How does a binder grip a surface where greasy side chains sit among charged ones? This site on the probable copper-transporting ATPase HMA5 displays tryptophan, leucine, isoleucine and valine on its strands, alongside lysine, arginine and glutamate. Covering the first group means finding partners, or leaving water, for the second.

The target sequence: MAAMGGSGSSHRLGRASLVGKYLEVLAKGKTSDAIAKLMNLTPDTAILLTLDSEGNVVGEEEIDSRLIQKNDVIKIIPSAKVASDGLVIWGQSHVNESMITGEARPVAKRKGDTVIGGTMNENGVACTRQL

The starting binder, a nanobody: QVQLQESGGGLVQAGGSLRLSCAASGSISSFAIMGWYRQAPGKLRELVAAITSGGSPDYADSVKGRFTISRDNAKNTVYLQMNSLKAEDTAVYYCNAARFLPDEPYDYWGQGTQVTVSS

Folding the sequences together gives this model.
Amino acid sequence: MAAMGGSGSSHRLGRASLVGKYLEVLAKGKTSDAIAKLMNLTPDTAILLTLDSEGNVVGEEEIDSRLIQKNDVIKIIPSAKVASDGLVIWGQSHVNESMITGEARPVAKRKGDTVIGGTMNENGVACTRQL
Amino acid sequence: QVQLQESGGGLVQAGGSLRLSCAASGSISSFAIMGWYRQAPGKLRELVAAITSGGSPDYADSVKGRFTISRDNAKNTVYLQMNSLKAEDTAVYYCNAARFLPDEPYDYWGQGTQVTVSS
């Protein structure tokens, strides 16, 4: 069953949004099993940047988000879901965090800020080091 | 010391084109990423385009399809080709570069070059 039956069926209610908020907040130290189970119906991807010892980008590839490791450098492009928790090391964007905070206004993110897995990047580009 | 020097700004009519250049000089021979930000009067600075040392470009939605970023790693120089310019592209454009090293926590910035698009 390649399709996993996953076309979008079970997710839609405002109460699901509140549950999603609690899961995201409680699992911040673990980006972890509960989030992965909910997302397993439609696995997300991330753009992994491979660095040499001098910090240059020598590779760039799209990977299954479940393969992300601590300290990986991930590039987040416009309209992409944030795949896992990270620290912004370069770039600028606004991120929709309404599932976690209830706040509809997108949150500005720049170097030194934290991004949260499961949130939605809007117009900008950022590179993050994974927590 | 690292210095970033922009050039190529100026006044252009709407629909026209400009090409910005930014050359890095000093002790750092390469950067993980180089890019362009812009700031119009009274507005926040915003990212326009970026390109990694591997050559992968990314663009803000507002300029996608009109602007092209490129870089020449041998010259440590980044370029922004700006086509189909609009009045809302009027801003000071700043070159930005960074290395992704844990002990170097900040970006390098140029002094900026003015782009003015007249209607």

Every structure and change in binding described here was computed, and none was measured in the lab. Residues are numbered sequentially along each chain, without an antibody scheme.

The first variant carried D58Y in the binder's CDR2 loop, where aspartate had formed a salt bridge with target K75 and rested against V125. With this substitution, contact with the target was predicted to strengthen. The tyrosine lay against target P78, G124 and V125 and hydrogen-bonded to the backbone of N123, while binder T52 gained a hydrogen bond to target E60. Covering this patch with a ring was probably worth more than the salt bridge. D58Y was carried forward.

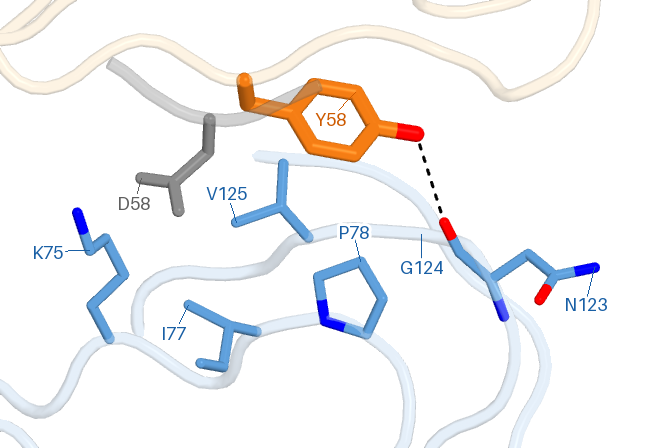
D58Y, with the old side chain in gray, the new one in orange and target residues including K75, P78, N123 and V125 in blue. The close-ups each come from a single predicted structure, whose polar contacts are dashed; the description keeps to bonds found in a majority of the models.

Next came I33A and T52E. Binder I33 had leaned on target W90, and T52 had hydrogen-bonded to target E60. Relative to the best design so far, the pair made the modelled interaction far weaker. No reliable binding arrangement emerged. Stripping cover from the tryptophan and placing one glutamate beside another are both plausible causes.

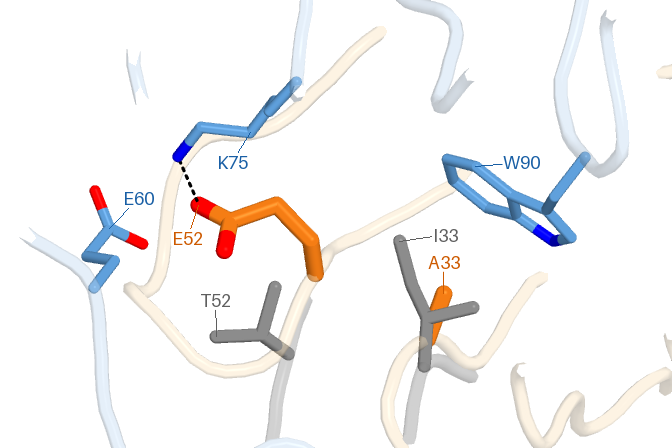
I33A and T52E, with target E60, K75 and W90.

F31M and I33L both altered CDR1, where F31 had grazed target N56 and I33 had touched target W90. In silico, this variant's affinity declined sharply. M31 reached target V58, and L33 met target V57 and W90, but binder L47 lost its contact with that tryptophan, and hydrogen bonds to target N56 and E60 disappeared. The new shapes may have unsettled their neighbors despite remaining hydrophobic.

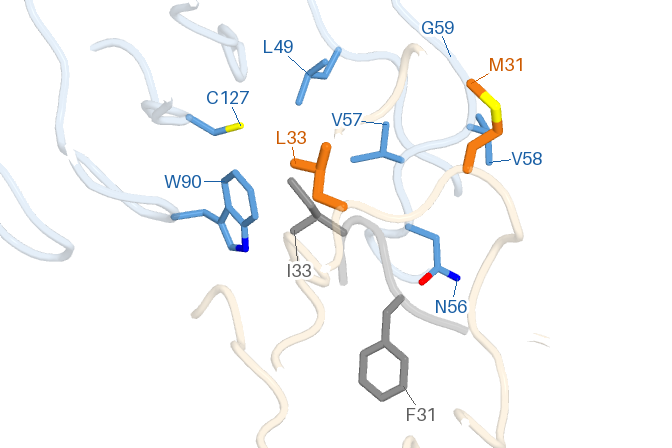
F31M and I33L, with target N56, V57, V58 and W90.

In CDR3, P105Y was paired with D107E. The proline had made no lasting contact, while the aspartate had formed a salt bridge with target K111. Modeling suggested that the binder gained affinity. Y105 settled against target I89, whereas E107 only brushed target W90 and K111. The added packing could explain the gain, though neither substitution was tested alone. Both were kept.

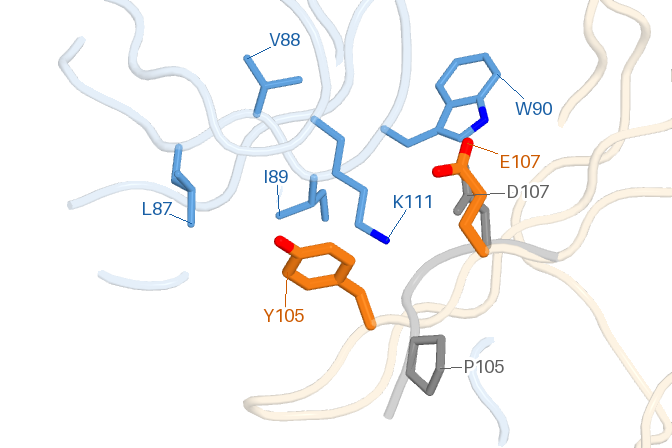
P105Y and D107E near target I89, W90 and K111, with the old binder overlaid on the new pose.

G54S and E104D changed a glycine that had skimmed target V57 and a glutamate with no regular partner. Introduced into the binder, they improved its predicted affinity. S54 pressed against target V57 and hydrogen-bonded to E60, while the backbones of binder D104 and L101 bonded to target R129. Binder Y105 also reached target L87. Either loop may have supplied the benefit, and both substitutions joined the best design so far.

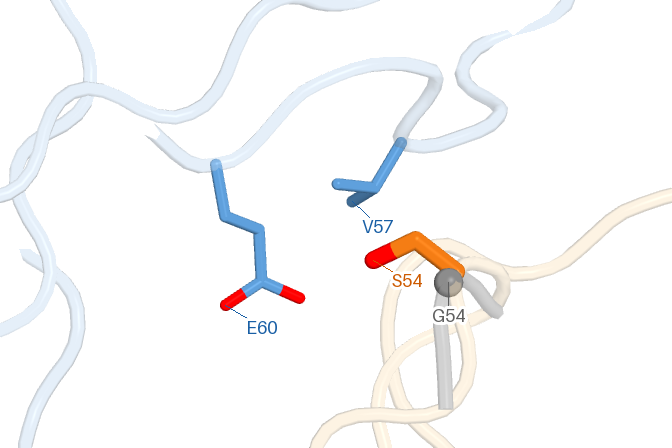
G54S, with target V57 and E60.

Y105D replaced a ring that by then touched target L87, I89 and K111. With it applied, binding was expected to stay about the same. The aspartate still contacted target I89, bonded through its backbone to K111 and formed a salt bridge with R129. However, the binder's backbone bonds to target R129 and its E107 salt bridge were lost. The gains and losses apparently cancelled, and Y105 stayed.

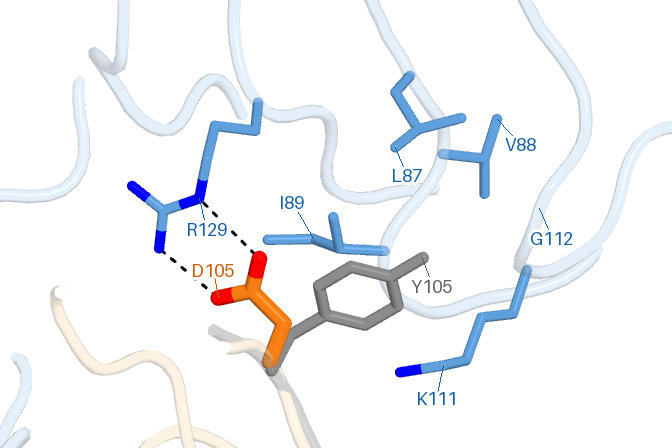
Y105D, with target L87, I89, K111 and R129.

Y58D and Y105A removed two tyrosines, one from the target patch around P78 and V125, the other from target L87, I89 and K111. Against the best design so far, the computed interaction became much weaker. D58 recovered its salt bridge to target K75 but gave up P78, N123 and G124, while A105 still touched target I89. Undoing the earlier gain at binder position 58 probably contributed, though the alanine's share is unknown.

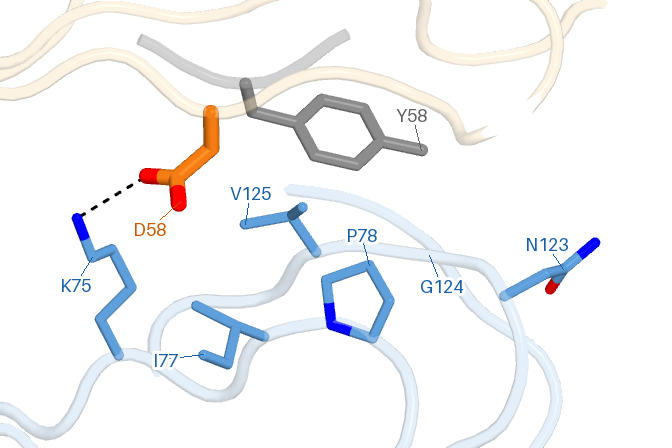
Y58D, with target K75, P78, N123 and V125.

F31W enlarged a binder side chain that had only light contact with target G55 and N56. The variant's predicted affinity fell far below that of the best design so far. W31 made a backbone-to-backbone hydrogen bond with target V57, and binder T52 lost its packing against target E60. These modest changes do not explain so large a drop.

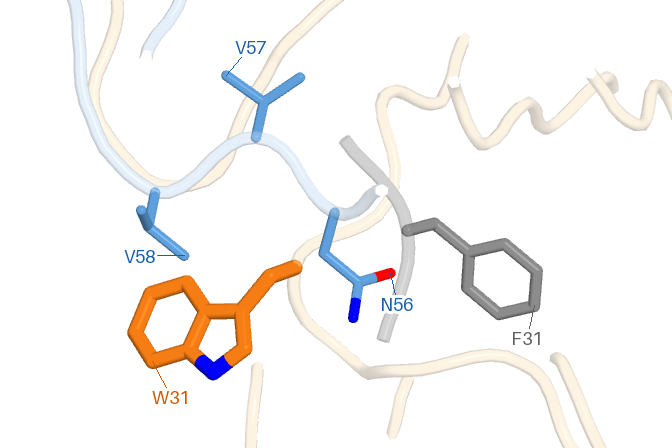
F31W near target N56, V57 and V58, with the old binder overlaid on the new pose.

F100M changed a CDR3 ring nestled among target L51, V73, I89, W90 and C127. Modeling indicated that the binder lost affinity. Methionine kept only I89 and C127 from that cluster, and binder residues 104, 105 and 107 also shed contacts. A slim, flexible chain probably filled the hydrophobic hollow less well than a broad ring.

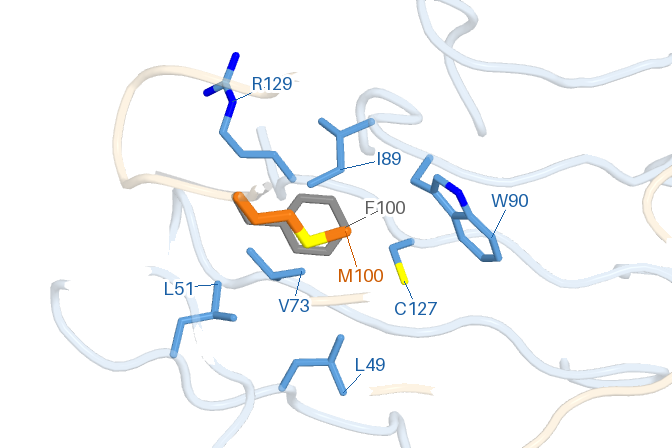
F100M, with target L51, V73, I89, W90 and C127.

L101T came with D at position 107, the substitution E107D. The backbone of L101 had bonded to target R129, while E107 had touched target W90 and formed a salt bridge with K111. Together they compromised the computed affinity. T101 found no stable partner, and D107 kept the salt bridge but lost the packing. Glutamate's extra carbon may be useful here, although the lost backbone bonds to target R129 could matter as much.

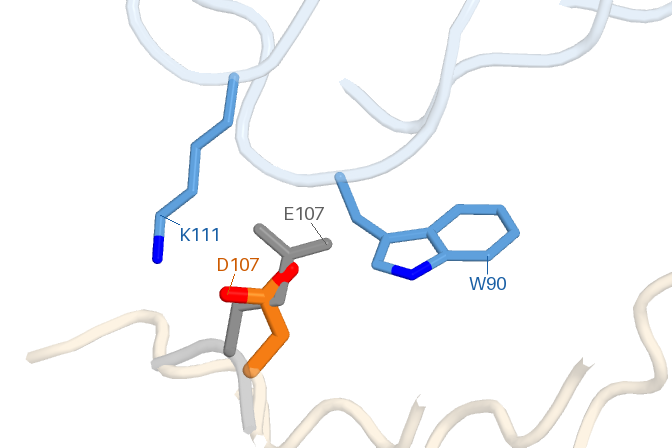
E107D, with target W90 and K111.

S30D and S56K put charges in place of two serines, which had hydrogen-bonded to the backbone of target E54 and to target E60, respectively. With both applied, binding was predicted to weaken greatly, and the binder could not be placed with confidence. Aspartate normally cannot donate a hydrogen bond as serine does, and lysine may have been too long for its spot despite the attractive charge.

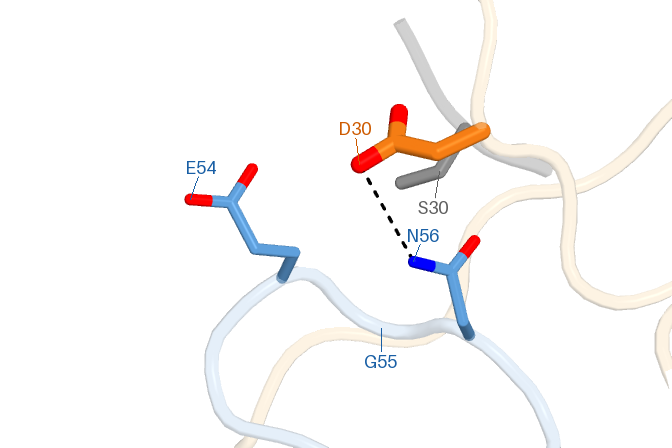
S30D, with target E54, G55 and N56.

P102Y and E107Q altered a proline that had just reached target R129 and the glutamate beside target W90 and K111. Compared with the best design so far, they made the modelled interaction far weaker. The binder shifted, Y102 made no consistent contact, and Q107 only grazed the glutamate's former partners. The backbone bonds to target R129 vanished too. Losing the charge, the proline's stiffness or both may have displaced CDR3.

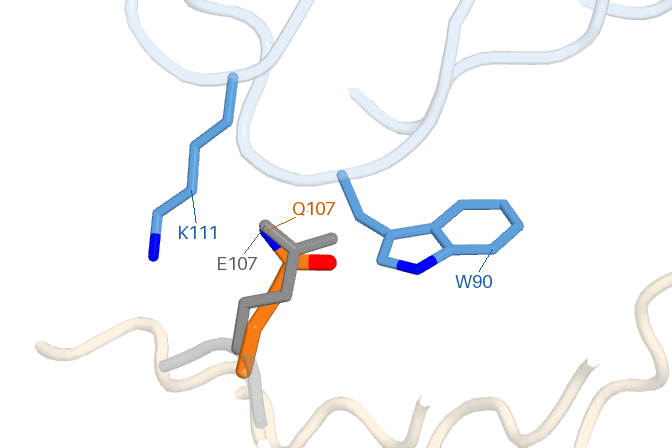
E107Q, with target W90 and K111.

S53I and F100I introduced two isoleucines. Binder S53 had hydrogen-bonded to the backbone of target V57, and F100 had occupied the hollow beside target W90. In silico, affinity dropped steeply, with no trustworthy pose to inspect. Isoleucine offers neither a hydroxyl nor a flat ring, so either substitution could have been responsible.

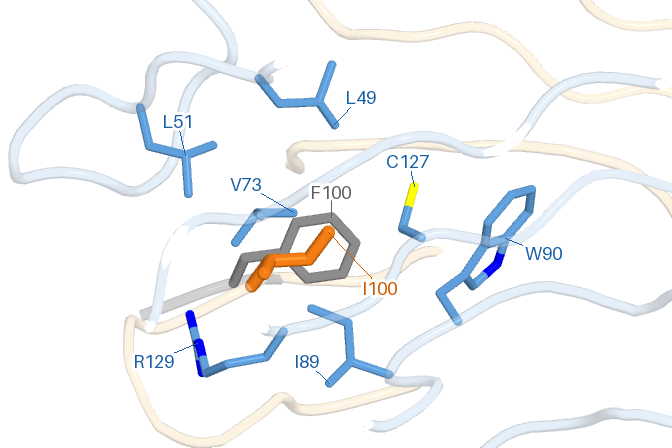
F100I near target L51, V73, I89, W90 and C127, with the variant overlaid on the earlier design's pose.

A32K was combined with Y58T. Binder A32 had sat just within reach of target L51, G55 and V57, while Y58 had covered target P78, G124 and V125 and bonded to N123. Modeling suggested a large loss of affinity and left the binder's placement uncertain. Lysine may have crowded a largely nonpolar spot, and threonine was probably too short to stand in for tyrosine.

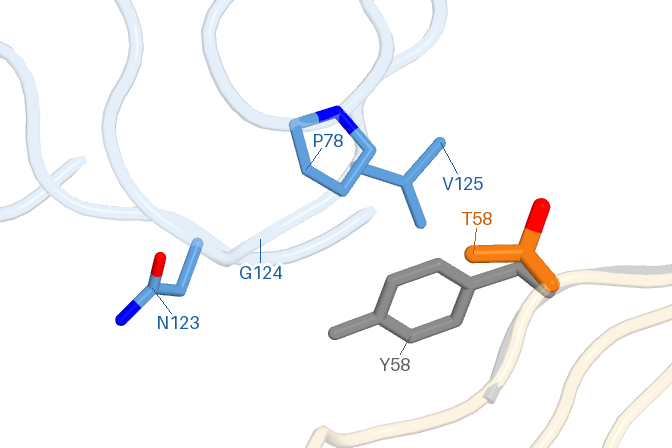
Y58T near target P78, N123, G124 and V125, with the variant overlaid on the earlier design's pose.

S56E and Y105M replaced a serine bonded to target E60 and the tyrosine lying across target L87, I89 and K111. Introduced together, they lowered the predicted affinity. E56 touched target E60 without a hydrogen bond, while M105 contacted target I89, W90 and K111. Repulsion between the glutamates is a reasonable suspect, but the methionine's effect was not separated from it.

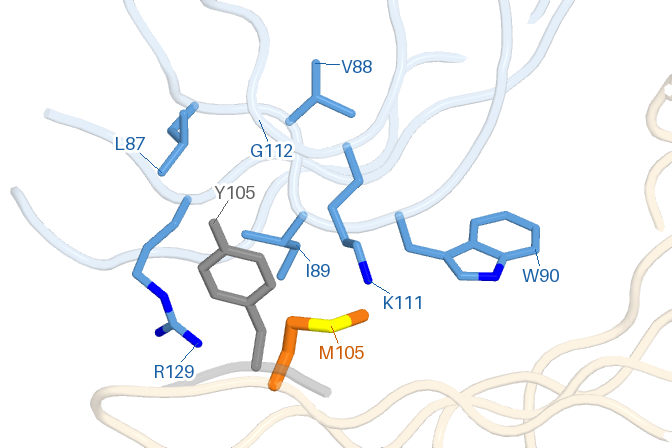
Y105M, with target L87, I89, W90 and K111.

The best design overall carried G54S, D58Y, E104D, P105Y and D107E. It was predicted to bind far better than the starting nanobody, with a confidently modelled interface.

Its sequence: QVQLQESGGGLVQAGGSLRLSCAASGSISSFAIMGWYRQAPGKLRELVAAITSSGSPYYADSVKGRFTISRDNAKNTVYLQMNSLKAEDTAVYYCNAARFLPDDYYEYWGQGTQVTVSS

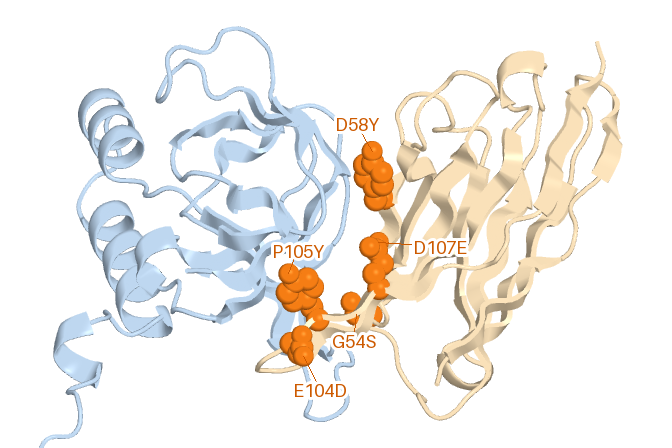
The final complex, with the target in pale blue, the binder in pale orange and the side chains that differ from the start as orange spheres.

For this target, the predictions favored two aromatic anchors on the binder, each supported by a single substitution: phenylalanine at 100 in the hydrophobic hollow, and tyrosine at 58 over target P78, G124 and V125. Binder I33, L47, A50, N96 and A98 surrounded target W90. Small hydroxyl side chains at binder positions 52, 53, 54 and 56 appeared to suit target E60 and the backbone of V57. In CDR3, the favored arrangement paired glutamate at 107 with target K111 and offered backbone bonds to target R129, while binder position 105 accepted tyrosine or aspartate.

The predictions argued against tryptophan at binder position 31 and methionine at 100. More tentatively, since these substitutions came in pairs, they also discouraged reshaping I33, shortening or neutralizing E107, and adding charge at binder positions 30, 32, 52 or 56.